# Shaping a minibinder for a DUF5659 protein

The target is a DUF5659 domain-containing protein from the Patescibacteria group.

Target sequence: MKKDKYEKTTNLNLATFLYANEQPIVGINEVSKGQKEFTFINSERLEELIATYKFPELDDENLLVDVHKYEYSRRYLLDRINE

Starting binder sequence: SREKREIKRELLVVVRRIAELLRDAPEAARDEFERIQRRVERVARGPASKAEVERIMDALHRFYQRHAPAISKEARELAKELYRALMRLARLLN

Co-folded model of the target and the binder:
């Protein structure tokens, strides 16, 4: 498959936001010493979430995430990074 | 491809509209966006690499971080739309 089917980020906070919004993650790989890269399956929803995260508006409901879901997602990704 | 041409047309429309909305913005914001506009127009009018498009996306994100409070809501919304269009274009490139 072409790489344009995937979106990648080294930003843990963005990756946590995406994972908490139930986006499929397909890999976590080291891209340089001590830096991990998260790979997601691209979709129209994923693109919207990334843009919303990077261009936030104060009352954008698309930025709302259940705090427990976000905390779980962050712990999950941190555990995967430390494997 | 038809999808690529349609995205490029969208890029030109949106980037020029943002420039119009920034007419009354601080000089720093206008100058920074002018550089982004030239780069967007270049990739919309000719061949471009994925890396080149991604660098424009990064520049647009930094522009937003620096200047969002000083520009109109419509300009902010269009900046998000421009980012999404660039992301779609990057997906079609190598």
């Amino acid at each position: 498959m072409k790489k344009d089917k995937y979106e990648k980020t080294t930003n843990l906070n963005l990756a946590t936001f995406l994972y908490a919004n139930e986006q499929p993650i397909v890999g976590i790989n080291e891209v340089s010493k001590g830096q991990k890269e998260f790979t997601f399956i691209n979709s129209e929803r994923l693109e919207e979430l990334i843009a919303t995260y990077k261009f936030p508006e104060l009352d954008d409901e698309n930025l709302l995430v259940d705090v427990h879901k976000y905390e779980y997602s962050r712990r999950y990704l941190l555990d995967r990074i430390n494997e | 491809s038809r999808e690529k041409r349609e995205i490029k047309r969208e890029l030109l429309v949106v980037v020029r509209r943002i420039a119009e909305l920034l007419r009354d913005a601080p000089e720093a914001a206008r100058d920074e966006f002018e550089r982004i506009q030239r780069r967007v127009e270049r990739v919309a009018r000719g061949p471009a690499s994925k890396a080149e498009v991604e660098r424009i996306m990064d520049a647009l994100h930094r522009f937003y971080q620096r200047h969002a409070p000083a520009i109109s809501k419509e300009a902010r919304e269009l900046a998000k739309e421009l980012y999404r269009a660039l992301m779609r274009l990057a997906r079609l490139l190598n």

Every structure and binding effect described here is computed, so however plausible, none is a measurement.

## Helix 4 and the binder's C-terminal end

What happens if binder helix 4 takes M to E at position 87 and R to P at position 91?

Prediction: The modelled interaction gets much weaker. In the starting design, M87 rests against target E47 and R91 forms a salt bridge with it, but the variant has no reliable placement. Glutamate could repel E47 and proline could disrupt the helix, so either may be responsible. The starting design remains the template, the best design so far.

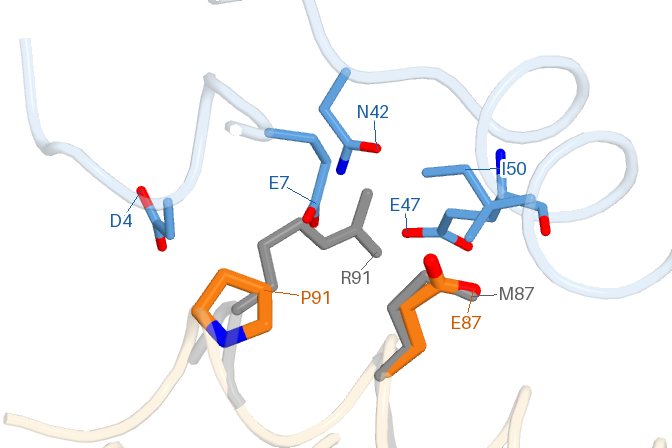
Binder changes M87E and R91P, laid onto the template's pose near target E47 and I50, with old side chains gray, new ones orange and target residues blue. In every panel, a dashed line is a polar contact in that particular model; the discussion ignores those that don't recur across predictions.

How does the binder fare with R to S at position 88, also in helix 4?

Prediction: Computed binding goes up. Both arginine and serine only graze target E47, so the local contact explains little. Elsewhere, binder K73 gains a salt bridge with target E57, binder K80 gains one with target E48, and binder R84 settles against E47. The smaller side chain may let the helix seat differently. This variant becomes the template.

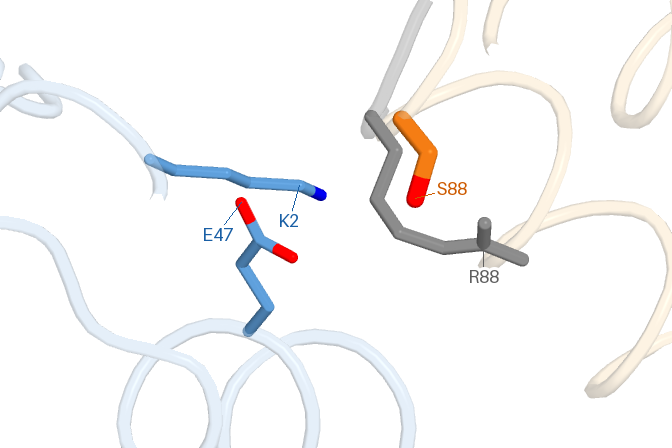
Binder change R88S, with target K2 and E47.

What about M to F at position 57 in helix 3, together with L to Y at position 92 in helix 4?

Prediction: The pair scores far below the template. Neither original residue holds a steady contact with the target, yet the variant loses any dependable binding arrangement. The contacts do not explain this, and the pair alone cannot tell us which change matters. Neither is kept.

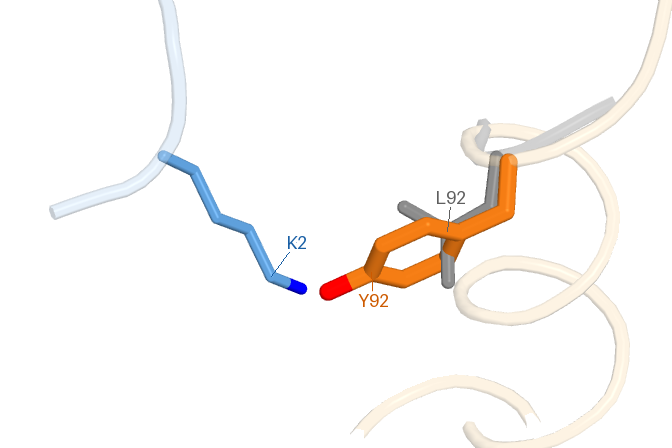
Binder change L92Y, laid onto the template's pose near target K2.

Suppose helix 4 takes K to R at position 73 and R to A at position 91: what follows?

Prediction: Predicted binding is stronger. Binder R73 keeps the lysine's salt bridges with target E57 and D59 and also lies against E57. Binder A91 gives up the salt bridge with target E47, but touches target K3 and makes a backbone-to-backbone hydrogen bond with target D4. A small residue may let the target's N-terminal loop come closer.

Binder S88 also gains a hydrogen bond to E47, and binder R84 one to the backbone of target E44. The credit cannot be divided between the changes, and both enter the template.

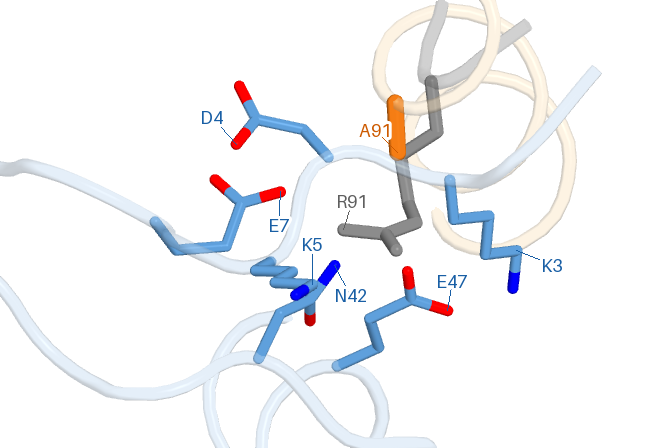
Binder change R91A, with target residues including K3, D4 and E47.

Does M to L at position 87 make a difference?

Prediction: Computed binding stays about level. Like methionine, the binder's leucine sits against target E47 and I50. Both are hydrophobic and similar in size, which probably makes them interchangeable here. The template keeps methionine.

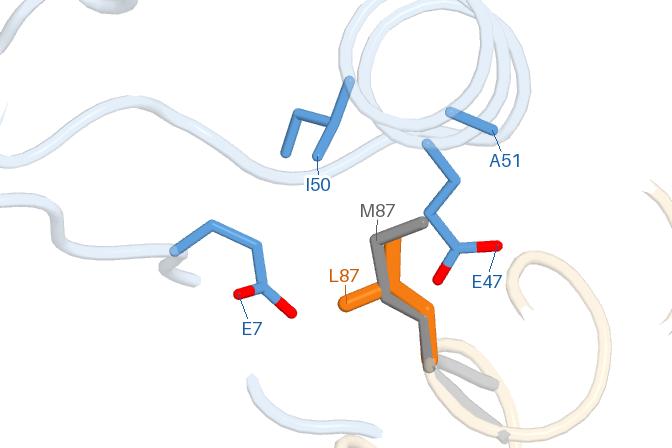
Binder change M87L, with target E7, E47, I50 and A51.

What comes of combining R to Q at position 73, M to Q at position 87 and S to Y at position 88?

Prediction: The combination is predicted to weaken binding sharply. Uncharged binder Q73 loses the salt bridges with target E57 and D59. Binder Q87 still touches target E47 and hydrogen-bonds to its backbone, but leaves the hydrophobic target I50. Binder Y88 trades a hydrogen bond with E47 for contact with target K3.

Binder R84 also loses its salt bridge with E47 and its hydrogen bond to target E44. Lost charge pairing, poorer hydrophobic contact and added bulk could all contribute. The template stands.

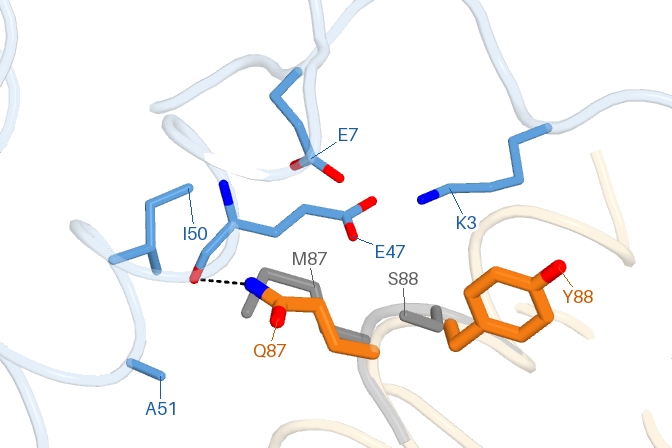
Binder changes M87Q and S88Y, with target residues including K3, E47 and I50.

## The middle of helix 4 and the target's N-terminal loop

What is the effect of Y to R at position 83?

Prediction: Computed binding goes down steeply. Binder Y83 lies across target A51, K54 and F55, and with arginine there the complex has no trustworthy geometry. An aromatic ring suits this largely nonpolar patch, whereas a flexible, positive side chain probably covers it poorly and may repel K54. Tyrosine stays.

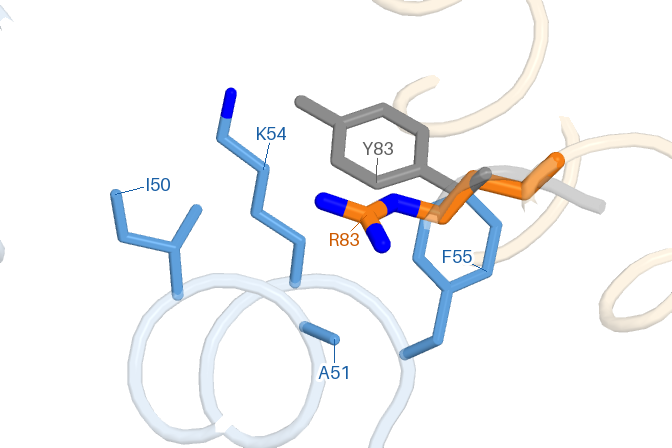
Binder change Y83R, laid onto the template's pose near target A51, K54 and F55.

How does L to Y at position 92 do by itself?

Prediction: The modelled interaction gets stronger. Binder L92 touches target K3, while tyrosine reaches K2 as well, and binder N94 comes to rest on target M1. The broad ring plausibly offers more surface to the lysines' hydrocarbon stems. The gain comes even though binder R84 loses its salt bridge with target E47 and its contact with target A51, and binder S88 loses its hydrogen bond to E47. Y92 joins the template.

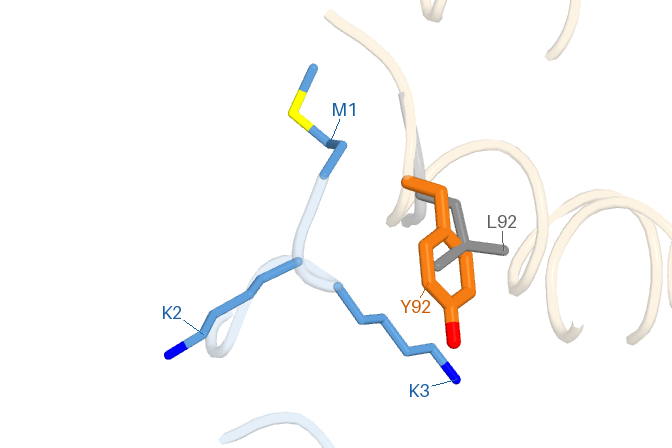
Binder change L92Y, with target M1, K2 and K3.

And what of Y to E at position 92?

Prediction: Predicted binding is weaker. Glutamate might seem a natural partner for lysines, but binder E92 forms no salt bridge, touching target K3 and losing K2. Binder N94 leaves target M1, binder S88 moves its hydrogen bond from target K3 back to E47, and binder R84 regains its salt bridge with E47. Covering the loop appears to matter more here than matching its charge, and the template keeps tyrosine.

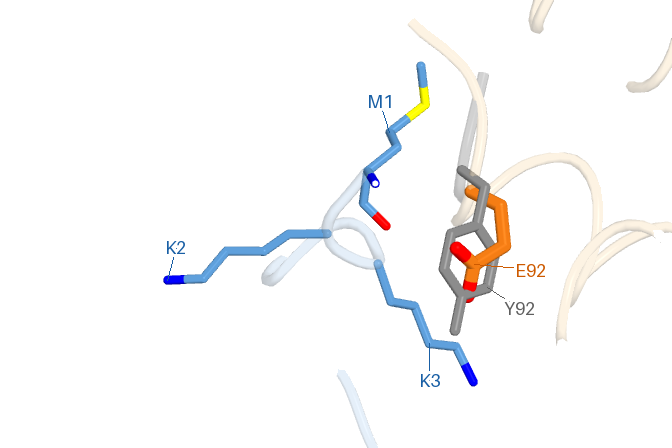
Binder change Y92E, with target M1, K2 and K3.

With Y92 in place, what does M to L at position 87 do?

Prediction: The variant scores about the same as the template. Binder L87 again reproduces methionine's contacts with target E47 and I50, so the nearby tyrosine seems not to alter what this site accepts. Methionine remains.

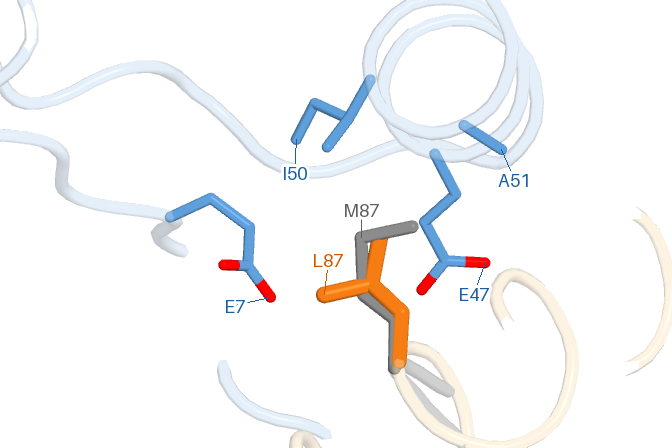
Binder change M87L, with target E7, E47, I50 and A51.

What happens with K to W at position 80, Y to L at position 83 and N to L at position 94, in the binder's tail?

Prediction: Together they score far below the template, and the binder cannot be placed with confidence. In the template, binder K80 forms a salt bridge with target E48, hydrogen-bonds to T52, and lays its stem along A51, T52 and F55. Tryptophan is much bulkier and cannot supply the charge. Binder L83 lacks the ring that covers target A51, K54 and F55, and L94 replaces the residue touching target M1. Any of these could contribute, and none is kept.

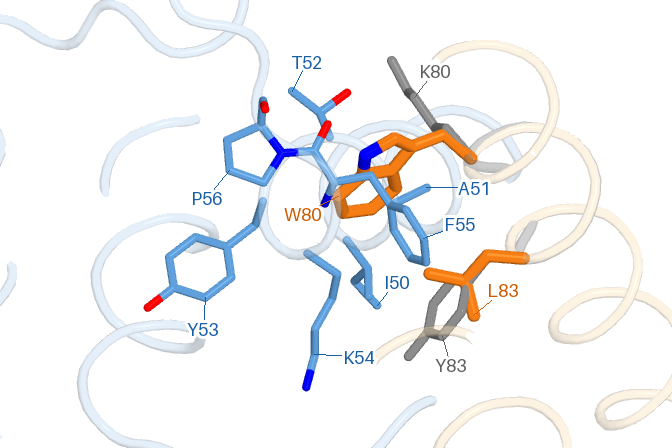
Binder changes K80W and Y83L, laid onto the template's pose near target residues including A51, T52, K54 and F55.

Where do Y to G at position 83 and S to R at position 88 lead?

Prediction: Computed binding goes down. With no side chain, binder G83 only brushes target F55. Binder R88 loses serine's hydrogen bond to target K3 and merely grazes E47. Binder H61 and Y64 lose hydrogen bonds to target K54 and E57 respectively, and binder A79 leaves F55.

Both changes are suspects, since earlier single changes favor tyrosine at 83 and serine at 88, each over arginine. The template is unchanged.

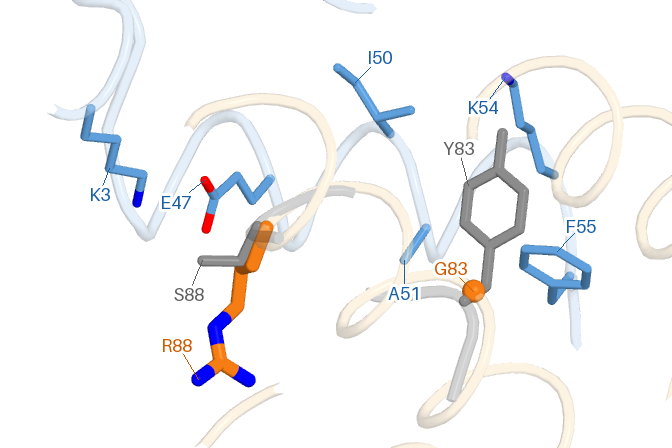
Binder changes Y83G and S88R, with target residues including K3, E47, K54 and F55.

## Helix 3 and the surrounding positions

What does M to F at position 57 do alone?

Prediction: The modelled interaction gets far weaker, with no convincing placement on the target. Binder M57 has no steady target contact, so the contacts give no explanation. A rigid ring might disturb how the binder's own helices fit together. The result suggests that F57, rather than Y92, is the trouble in their earlier pairing. M57 stays.

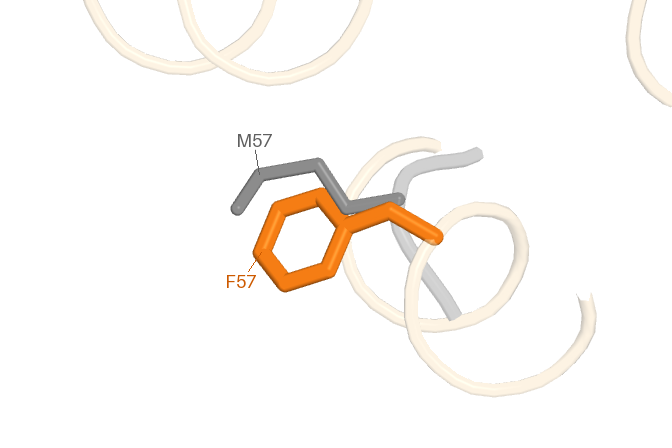
Binder change M57F, with no target residue close enough to be drawn.

How about K to V at position 4 in helix 1, with E to K at position 77 and M to L at position 87 in helix 4?

Prediction: This set is predicted to strengthen binding. Binder positions 4 and 77 make no steady target contact before or after, and L87 keeps the contacts with target E47 and I50. Binder R73 and R84 actually lose salt bridges with target E57 and E48 respectively, and binder N94 leaves target M1.

The contacts therefore do not explain the gain. Leucine alone makes little difference, and K77 might suit the acidic target surface nearby, but neither K77 nor V4 is tested separately. All three changes pass into the template.

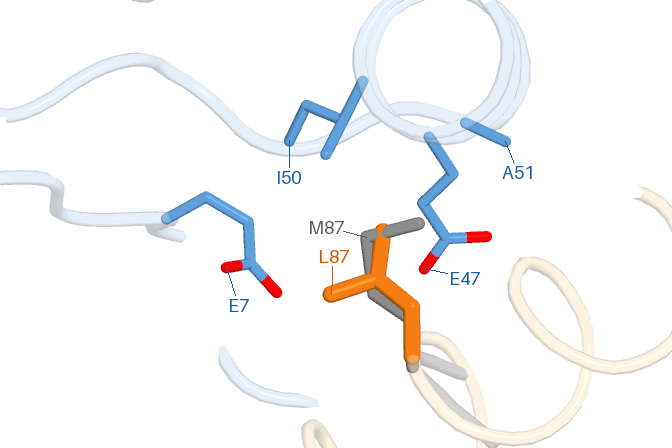
Binder change M87L, with target E7, E47, I50 and A51.

What follows from L to I at position 60 and Y to H at position 64 in helix 3, plus R to P at position 76 in helix 4?

Prediction: The variant scores below the template. Binder I60 and H64 both still touch target F55, but histidine loses tyrosine's contact with target P56 and its hydrogen bonds to the P56 backbone and E57. Binder P76 gives up arginine's salt bridge with E57, scarcely reaches F55, and may strain the helix. Binder R73 also loses its salt bridge with target D59.

New contacts from binder K77 to target E57, and from binder R84 to target E44 and E48, apparently do not compensate. No single change can be blamed, and none is adopted.

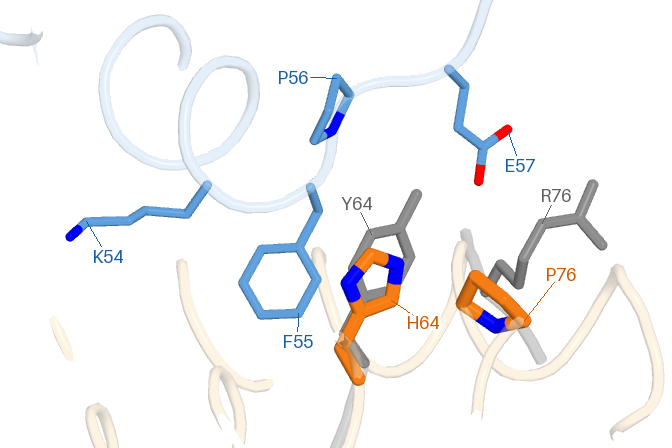
Binder changes Y64H and R76P, with target K54, F55, P56 and E57.

What does R to K at position 73 bring?

Prediction: Predicted binding is essentially unchanged. Binder R73 forms a salt bridge with target D59, and lysine pairs with both D59 and E57. Either positive side chain seems to serve, and an extra salt bridge need not improve the outcome. The template retains arginine.

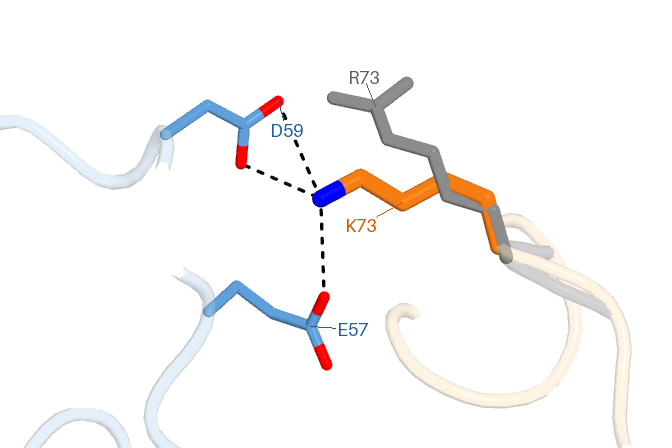
Binder change R73K, with target E57 and D59.

## What the target wants from a binder

The best design overall carries V4, R73, K77, L87, S88, A91 and Y92. Its predicted binding is far stronger than the starting design's, and its interface is modelled with confidence.

Final binder sequence: SREVREIKRELLVVVRRIAELLRDAPEAARDEFERIQRRVERVARGPASKAEVERIMDALHRFYQRHAPAISREARKLAKELYRALLSLAAYLN

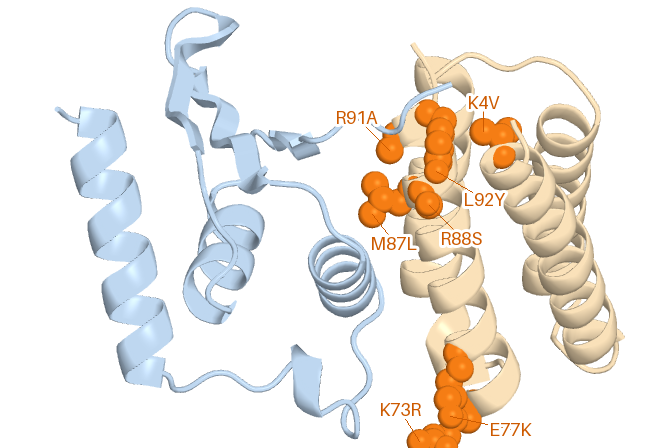
The whole final complex, with the target pale blue, the binder pale orange and the side chains that differ from the start as orange spheres.

The predictions favor nonpolar cover around target F55, supplied by binder L60, Y64, A79, Y83 and the stem of K80, with H61 alongside at target K54. Tyrosine at 83 has the most direct support, as every variant replacing it scores lower. Around this patch, they favor keeping polar partners for the target's acidic loop: binder Y64 and R76 for E57, arginine or lysine at 73 for D59, and K80 for D60.

Further along helix 4, they favor methionine or leucine at 87 against target E47 and I50, beside binder R84, and a small serine at 88. The target's N-terminal loop is met by binder A91 and, with clearer evidence, an aromatic Y92.

The predictions argue against arginine at binder positions 83 and 88, glutamate at 92, and phenylalanine at 57, even though that position makes no steady target contact. Helical prolines, polar residues at 87, a neutral residue at 73 and tryptophan at 80 also call for caution, though each is seen only alongside other changes.